Interviewer: A threonine flanked by glycines marks a loop on our target, a NIPSNAP family protein from Microbacteriaceae. Its sequence, possibly a single domain, is: MITIHLRYQIDPEQLDTFTEYGRRWIRLVNRLGGDHHGYFLPAEGDNDEAFALFSFPSLAAYEQYRRAAETDQECIDAYELVRGTGCIVRFERRFQTPLFGDAAVMGEPA

The starting binder is a nanobody, numbered sequentially along its chain: QVQLQESGGGLVQSGGSLRLSCAASRNDVRFYHMGWYRQAPGNQRELVASINDDGSTYYVDSVKGRFTISRDIAENTVYLQMNSLNPEDTAVYYCKGKRALRRGIRSYWGKGTQVTVSS

Modelled complex:
């Protein structure tokens, strides 16, 4: 299991555009074999910092996802949402082994 | 501290061309993103075209195929080539530069240059 950690610097004036970008990529990563853990948008403090986390079973699975995204029309459309707009200033990608917490009170109905 | 100066505006007949330039007052200030905006009388200022530091571009639909944004990194200057102009392109054109700081984005506006397209 490998988790991809994206740290973004974004344009605060384009937060709505970035939110839609994140909404699309949550679905697209999940459709293309990943497990998306969410986007984390600015709230308090720095207004230009965001994060995303998602996992794949292996680096090989992640590379297959990257290749598939290059020709997938919905992925292309998602990239075009921000292309040339300055919405995403820069990002950093890290590959990490996840350590998830133990489930507490799993399976109890609401 | 850093100022943006537009040039190249003027009067042109319909179907004509103009090339706008926007130069930064200093070469040691880099913008990760630059754009051209325009404002016609009675309207809000609107984006026309923009360019990132990686060379990728964005155009609004009304100018696609007619306008081309480009930049010269060495001169710290951005250009807007405007072809096939029509009277609806008449506006004050503003240059905007965005600078990424360690925390935050800082925007700089030029003072504008008039473009008038006569029929």
């Amino acid at each position: 299991m490998i988790t991809i950690h994206l740290r973004y610097q974004i344009d605060p004036e384009q937060l709505d555009t970035f939110t839609e970008y994140g909404r699309r990529w949550i679905r697209l990563v999940n459709r293309l074999g990943g497990d998306h853990h969410g986007y984390f948008l600015p709230a308090e403090g720095d207004n230009d910092e965001a994060f995303a986390l998602f996992s794949f079973p292996s680096l090989a699975a992640y590379e297959q996802y990257r290749r598939a995204a290059e020709t997938d029309q919905e992925c292309i459309d998602a990239y075009e949402l921000v292309r040339g707009t300055g919405c995403i200033v820069r990002f950093e990608r890290r590959f990490q082994t996840p350590l998830f917490g133990d489930a507490a009170v799993m399976g109890e109905p609401a | 501290q850093v100022q943006l100066q537009e040039s190249g505006g003027g009067l042109v007949q319909s179907g004509g061309s103009l090339r706008l330039s926007c130069a930064a007052s200093r070469n040691d200030v880099r913008f990760y993103h630059m754009g051209w905006y325009r404002q016609a009388p009675g309207n809000q200022r609107e984006l026309v075209a923009s360019i990132n530091d990686d060379g990728s571009t964005y155009y609004v639909d009304s100018v696609k195929g007619r306008f081309t944004i480009s930049r010269d990194i060495a001169e710290n200057t951005v250009y807007l080539q405007m072809n096939s102009l029509n009277p609806e392109d008449t506006a004050v054109y503003y240059c905007k530069g965005k600078r990424a700081l360690r925390r935050g984005i800082r925007s700089y506006w030029g003072k504008g240059t008039q473009v008038t397209v006569s029929s």

How do they meet?

Designer: The structures and binding outcomes here are computed, not measured. The binder's CDR1 and CDR2 loops lie against that threonine, target T85, and its neighbours G84 and G86. CDR3 reaches target Q9, P12 and the acidic D11, E13, D46 and D48. This design is our baseline, the best so far, on which each trial builds.

Interviewer: The first trial is S56I+A100S+R103T. In CDR2, S56 rests on target R83. In CDR3, A100 grazes target Q9 and V89, and R103 forms a salt bridge with D46. What happens?

Designer: Predicted binding is reduced, and no reliable pose emerges. Threonine cannot replace arginine's positive charge, which may matter, although the other swaps could contribute.

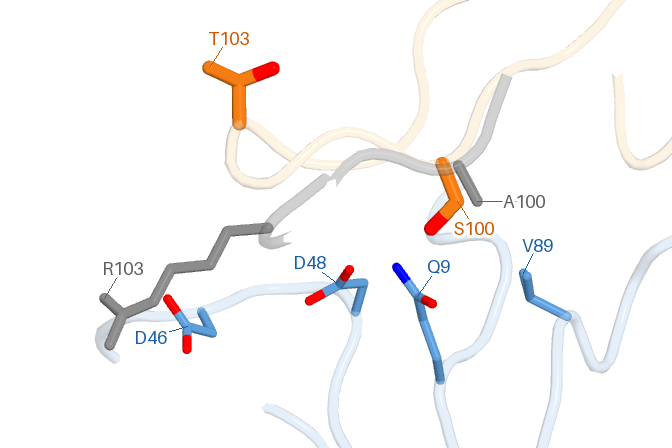
R103T and A100S overlaid on the baseline pose near target Q9, D46, D48 and V89, with old side chains gray, new ones orange and target residues blue. Only one of the repeated predictions is pictured each time, with dashes for its possible hydrogen bonds; the discussion ignores those that don't recur across predictions.

Interviewer: What about H33Q+T57S? H33, in CDR1, lies against target T85 and G86 and hydrogen-bonds to their backbone. T57, in CDR2, brushes R83 and G84.

Designer: The pair reduces predicted binding and leaves the placement uncertain. Glutamine can hydrogen-bond, but perhaps misses the support a flat ring gives.

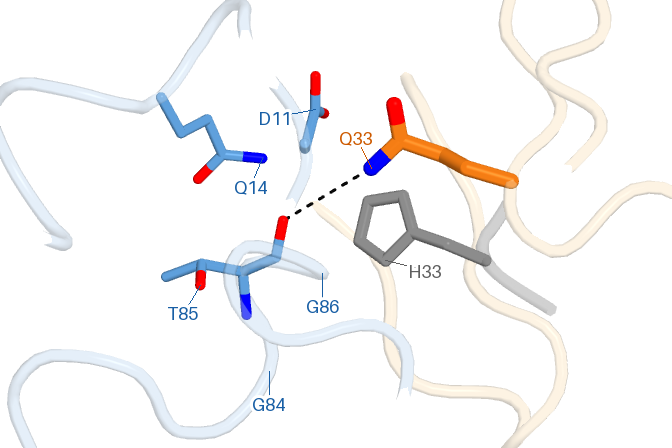
H33Q near target D11, Q14, G84, T85 and G86.

Interviewer: Take Y32D+S50A+Y58W. CDR1's Y32 covers target G86 and V89 and bonds to the G86 backbone. In CDR2, S50 bonds to the G84 backbone, and Y58 sits on G84 and T85.

Designer: Predicted binding is reduced, with no dependable complex to inspect. Aspartate removes an aromatic surface, alanine a hydroxyl, and tryptophan needs more room. Any could be responsible.

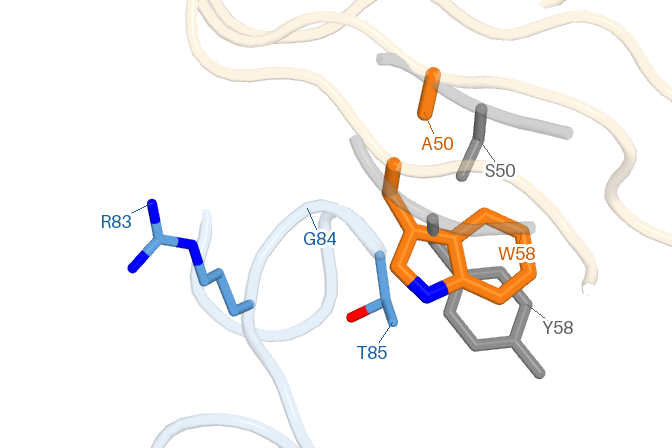
Y58W and S50A beside target R83, G84 and T85.

Interviewer: And T57A+Y58D+A100G? Y58 lies on the glycine loop, while T57 and A100 make only glancing contacts.

Designer: This reduces predicted binding, and the pose is unresolved. Glycines leave backbone exposed for a ring to lie on, so a small, charged aspartate is plausibly a poor substitute.

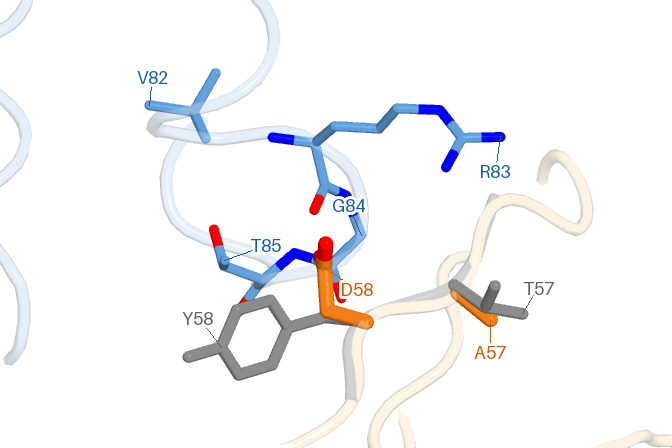
Y58D and T57A overlaid on the baseline pose near target V82, R83, G84 and T85.

Interviewer: Y58F+L101T changes that same tyrosine, plus a CDR3 leucine whose backbone bonds to target Q9.

Designer: Predicted binding is reduced, without a trustworthy pose. Phenylalanine keeps the ring and threonine keeps the backbone groups, so the original contacts offer no clear explanation.

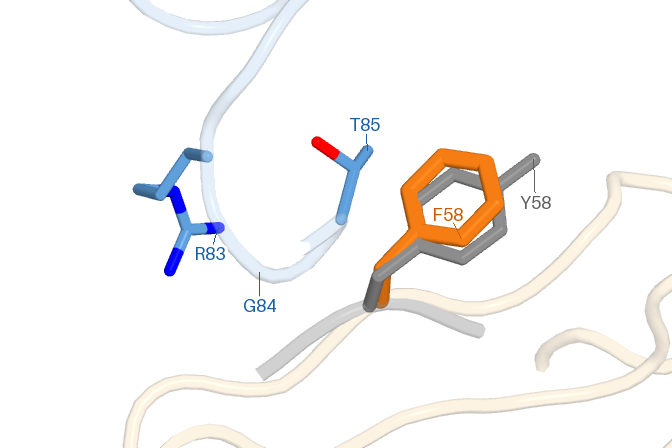
Y58F beside target R83, G84 and T85.

Interviewer: How does N52L+R99E+S107Y fare? N52, in CDR2, touches target G84 and bonds to the G86 backbone. Neither R99 nor S107, in CDR3, has a lasting contact.

Designer: Predicted binding is greatly improved, making this the baseline. L52 gives up the hydrogen bond but nestles against G84 and G86. Y107 hydrogen-bonds to target D11 and leans on E13, while E99 makes no stable contact. Binder K98 adds a salt bridge to E13, and H33 keeps only its bond to T85. Leucine's nonpolar surface and tyrosine's reach probably help, though the credit cannot be divided.

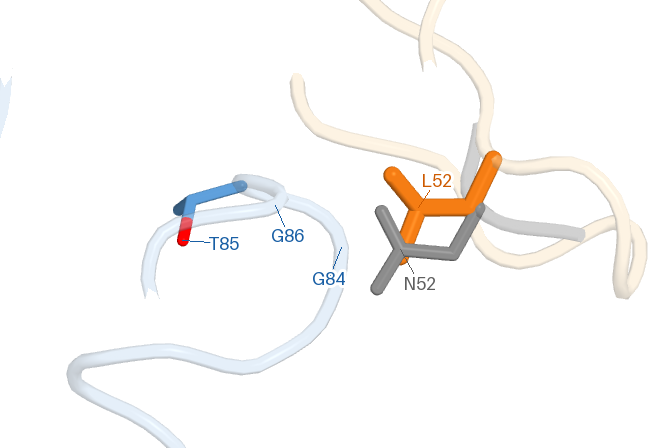
N52L against target G84, T85 and G86.

Interviewer: From there comes S50R+Y107H. S50 bonds to the target's G84 backbone, and Y107 engages D11 and E13.

Designer: Predicted binding is sharply reduced, and no convincing pose remains. Arginine may crowd a spot that fits serine, and the shorter histidine may not reach D11.

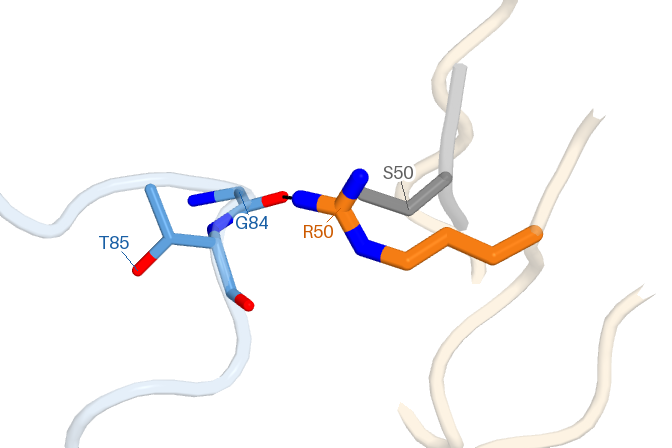
S50R beside target G84 and T85.

Interviewer: L52N+Y107S restores the original residues, replacing the leucine on target G84 and G86 and the tyrosine on D11 and E13. Only E99 stays.

Designer: Against the baseline, predicted binding is reduced. N52 regains its bond to G86, and H33 and S56 recover packing. But S107 has no steady partner, K98 loses E13, and binder I105 leaves target P12. This suggests that L52, Y107 or both contribute to the earlier gain.

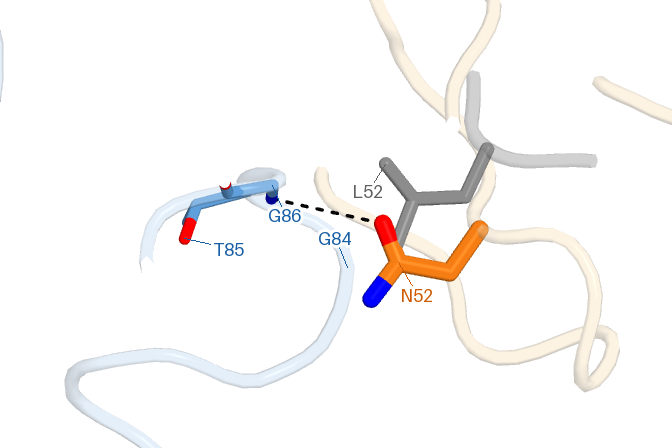
L52N beside target G84, T85 and G86.

Interviewer: Consider L52S+K98Y+R102L. L52 covers the target's glycines. In CDR3, K98 forms salt bridges with D11 and E13, and R102 skims Q9.

Designer: The combination greatly reduces predicted binding, and the nanobody shifts. S52 only grazes the glycines, Y98 grazes D11 and L102 grazes target R90. Y58 slips off G84, and I105 off P12. Losing both nonpolar bulk and charge pairing probably loosens the fit.

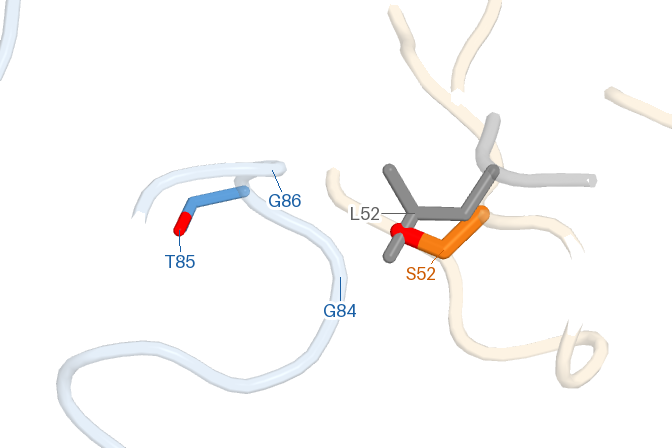
L52S near target G84, T85 and G86.

Interviewer: What of Y58L+K96I+Y107L? Y58 rests on target G84 and T85, CDR3's K96 pairs with E13, and Y107 meets D11 and E13.

Designer: Predicted binding is much reduced, with no credible placement. These aliphatic side chains offer neither charge nor hydrogen bonds to the acidic patch, a likely cost alongside the lost ring at 58.

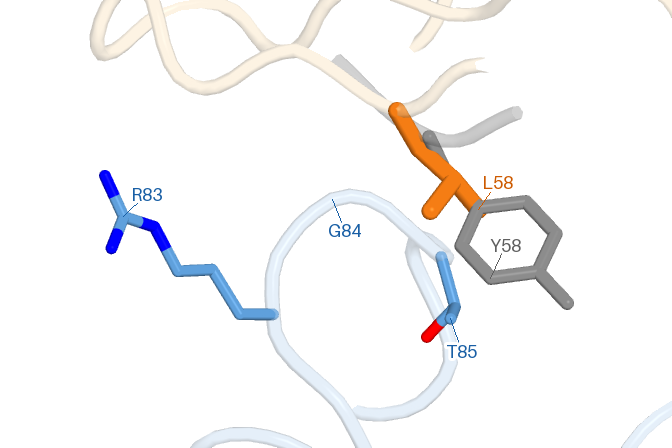
Y58L beside target R83, G84 and T85.

Interviewer: In S56A+L101D, the serine now just brushes target G84, and the leucine bonds to Q9 through its backbone.

Designer: Predicted binding is reduced, although A56 and D101 keep those contacts. Elsewhere, Y32 stops packing on G86, R103 loses its bridge to D46, and binder G104 loses its backbone bond to D48. An added negative charge may unsettle CDR3 near those aspartates.

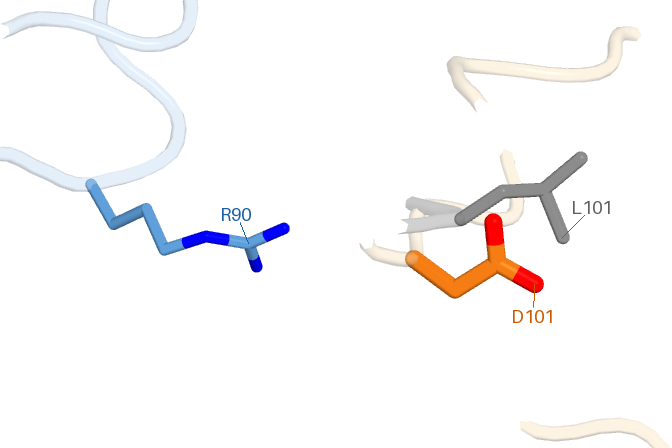
L101D with target R90.

Interviewer: Next is Y32F+T57G+K96R. Y32 bonds to target G86 and covers it and V89, T57 skims R83 and G84, and K96 pairs with E13.

Designer: Together they reduce predicted binding. R96 keeps the salt bridge, but F32 holds only V89, G57 loses touch, and S50 no longer bonds to G84. The missing tyrosine hydroxyl may matter, and glycine may loosen CDR2.

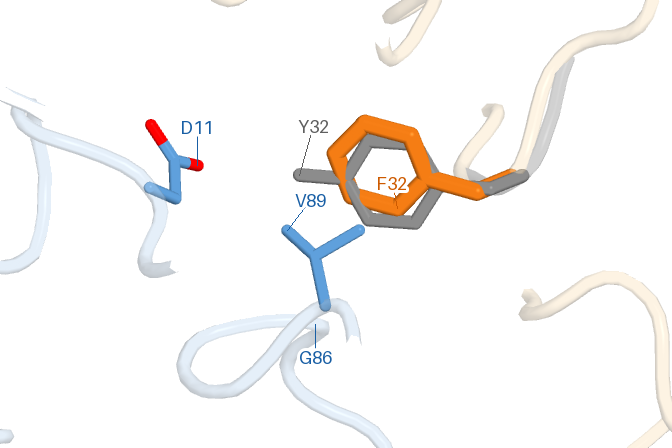
Y32F near target D11, G86 and V89.

Interviewer: And S50P+L101N+G104I? S50 bonds to target G84, while the backbones of L101 and G104 bond to Q9 and D48.

Designer: Predicted binding is heavily reduced, and the pose cannot be trusted. Proline has no hydrogen-bond donor, and branched isoleucine could restrict a bend that glycine permits.

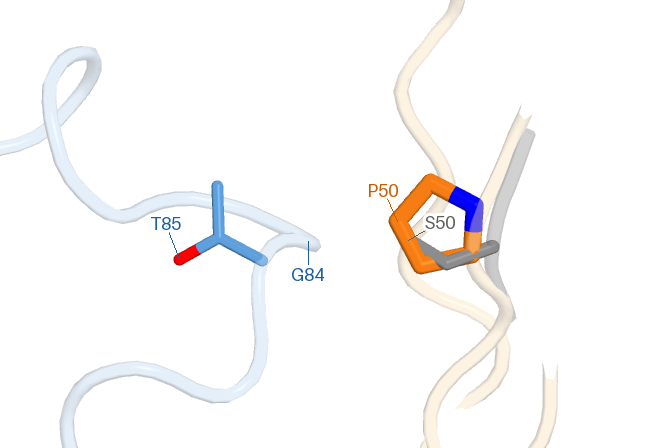
S50P overlaid on the baseline pose near target G84 and T85.

Interviewer: Then there is H33Y+D53L. H33 bonds to the target's T85 backbone, and D53, in CDR2, has no lasting contact.

Designer: Predicted binding is improved, and both swaps join the baseline. Y33 trades the hydrogen bond for packing against T85, which its larger ring may suit. L53 also makes no steady contact, so any effect it has is unexplained, and neither swap is tested alone.

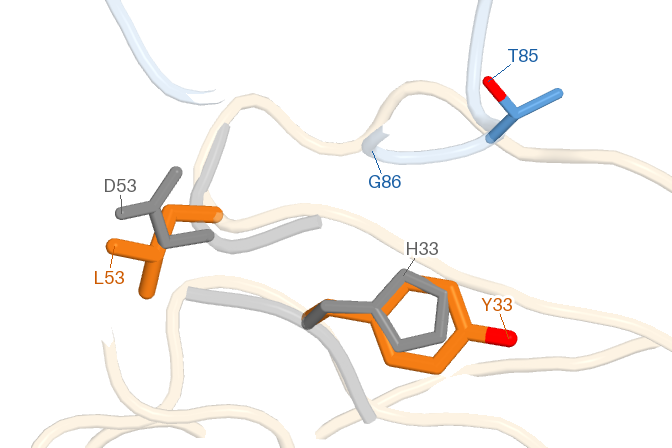
H33Y and D53L near target T85 and G86.

Interviewer: What does Y58F+G104D+Y107F do? Y58 covers target G84 and T85, G104's backbone bonds to D48, and Y107 bonds to D11 while leaning on E13.

Designer: It reduces predicted binding substantially. F58 retains only T85 and F107 only E13, and Y32 lets go of G86. D104 keeps the backbone bond but brings a negative charge near D48. Repulsion and the missing hydroxyls are both plausible causes.

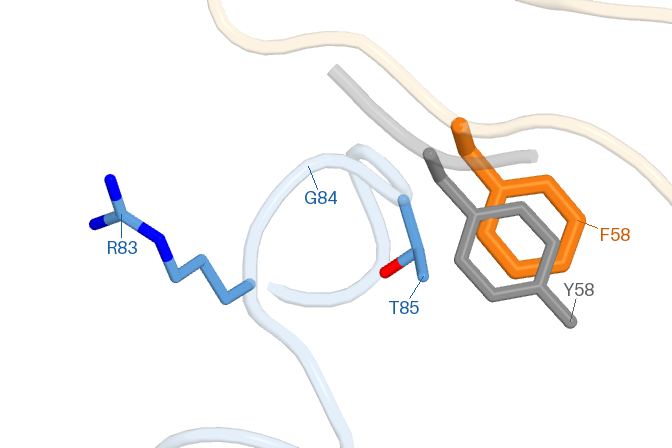
Y58F against target R83, G84 and T85.

Interviewer: How about L101I+R102E+G104K? L101 and G104 make backbone bonds to target Q9 and D48, and R102 brushes Q9.

Designer: Predicted binding is greatly reduced. I101 and K104 preserve those bonds and E102 grazes Q9 and D48, but Y32 loses its bond to G86. Glutamate may be unwelcome near D48. Since acidic, basic and nonpolar replacements at 104 all appear in poorer variants, glycine's flexibility may matter more there than charge.

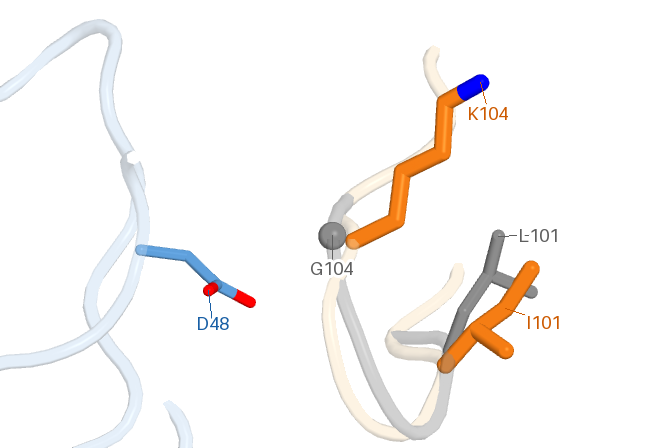
G104K and L101I near target D48.

Interviewer: Which design comes out best overall?

Designer: The one carrying H33Y+N52L+D53L+R99E+S107Y. Its predicted binding is greatly improved over the start, and its interface is modelled with confidence: QVQLQESGGGLVQSGGSLRLSCAASRNDVRFYYMGWYRQAPGNQRELVASILLDGSTYYVDSVKGRFTISRDIAENTVYLQMNSLNPEDTAVYYCKGKEALRRGIRYYWGKGTQVTVSS

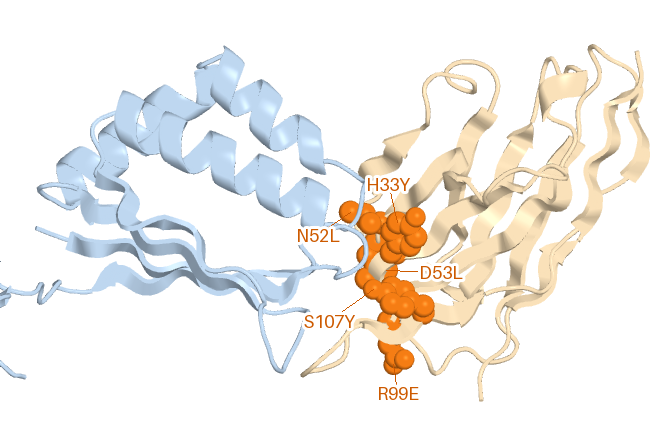
The final complex, with the target pale blue, the binder pale orange and side chains that differ from the start as orange spheres.

Interviewer: So what does this target want from a binder?

Designer: The predictions favor covering the target's G84, T85 and G86 with broad side chains: tyrosines at binder 32, 33 and 58, and leucine at 52. Y32 also reaches V89, and its hydroxyl and that of the small S50 bond to the exposed backbone.

Facing the acidic residues, they favor positive charge and hydrogen-bond donors: K96 and K98 for E13, K98 and Y107 for D11, and R103 for D46. L101 and G104 supply backbone bonds to Q9 and D48, while I105 rests on Q9 and P12.

Because the swaps come in groups, single-position preferences remain inferences. Still, the predictions argue against stripping the tyrosine hydroxyls at 32, 58 and 107, replacing S50 or G104, removing the positive charges at 96, 98 and 103, or adding acidic side chains at 101, 102 or 104.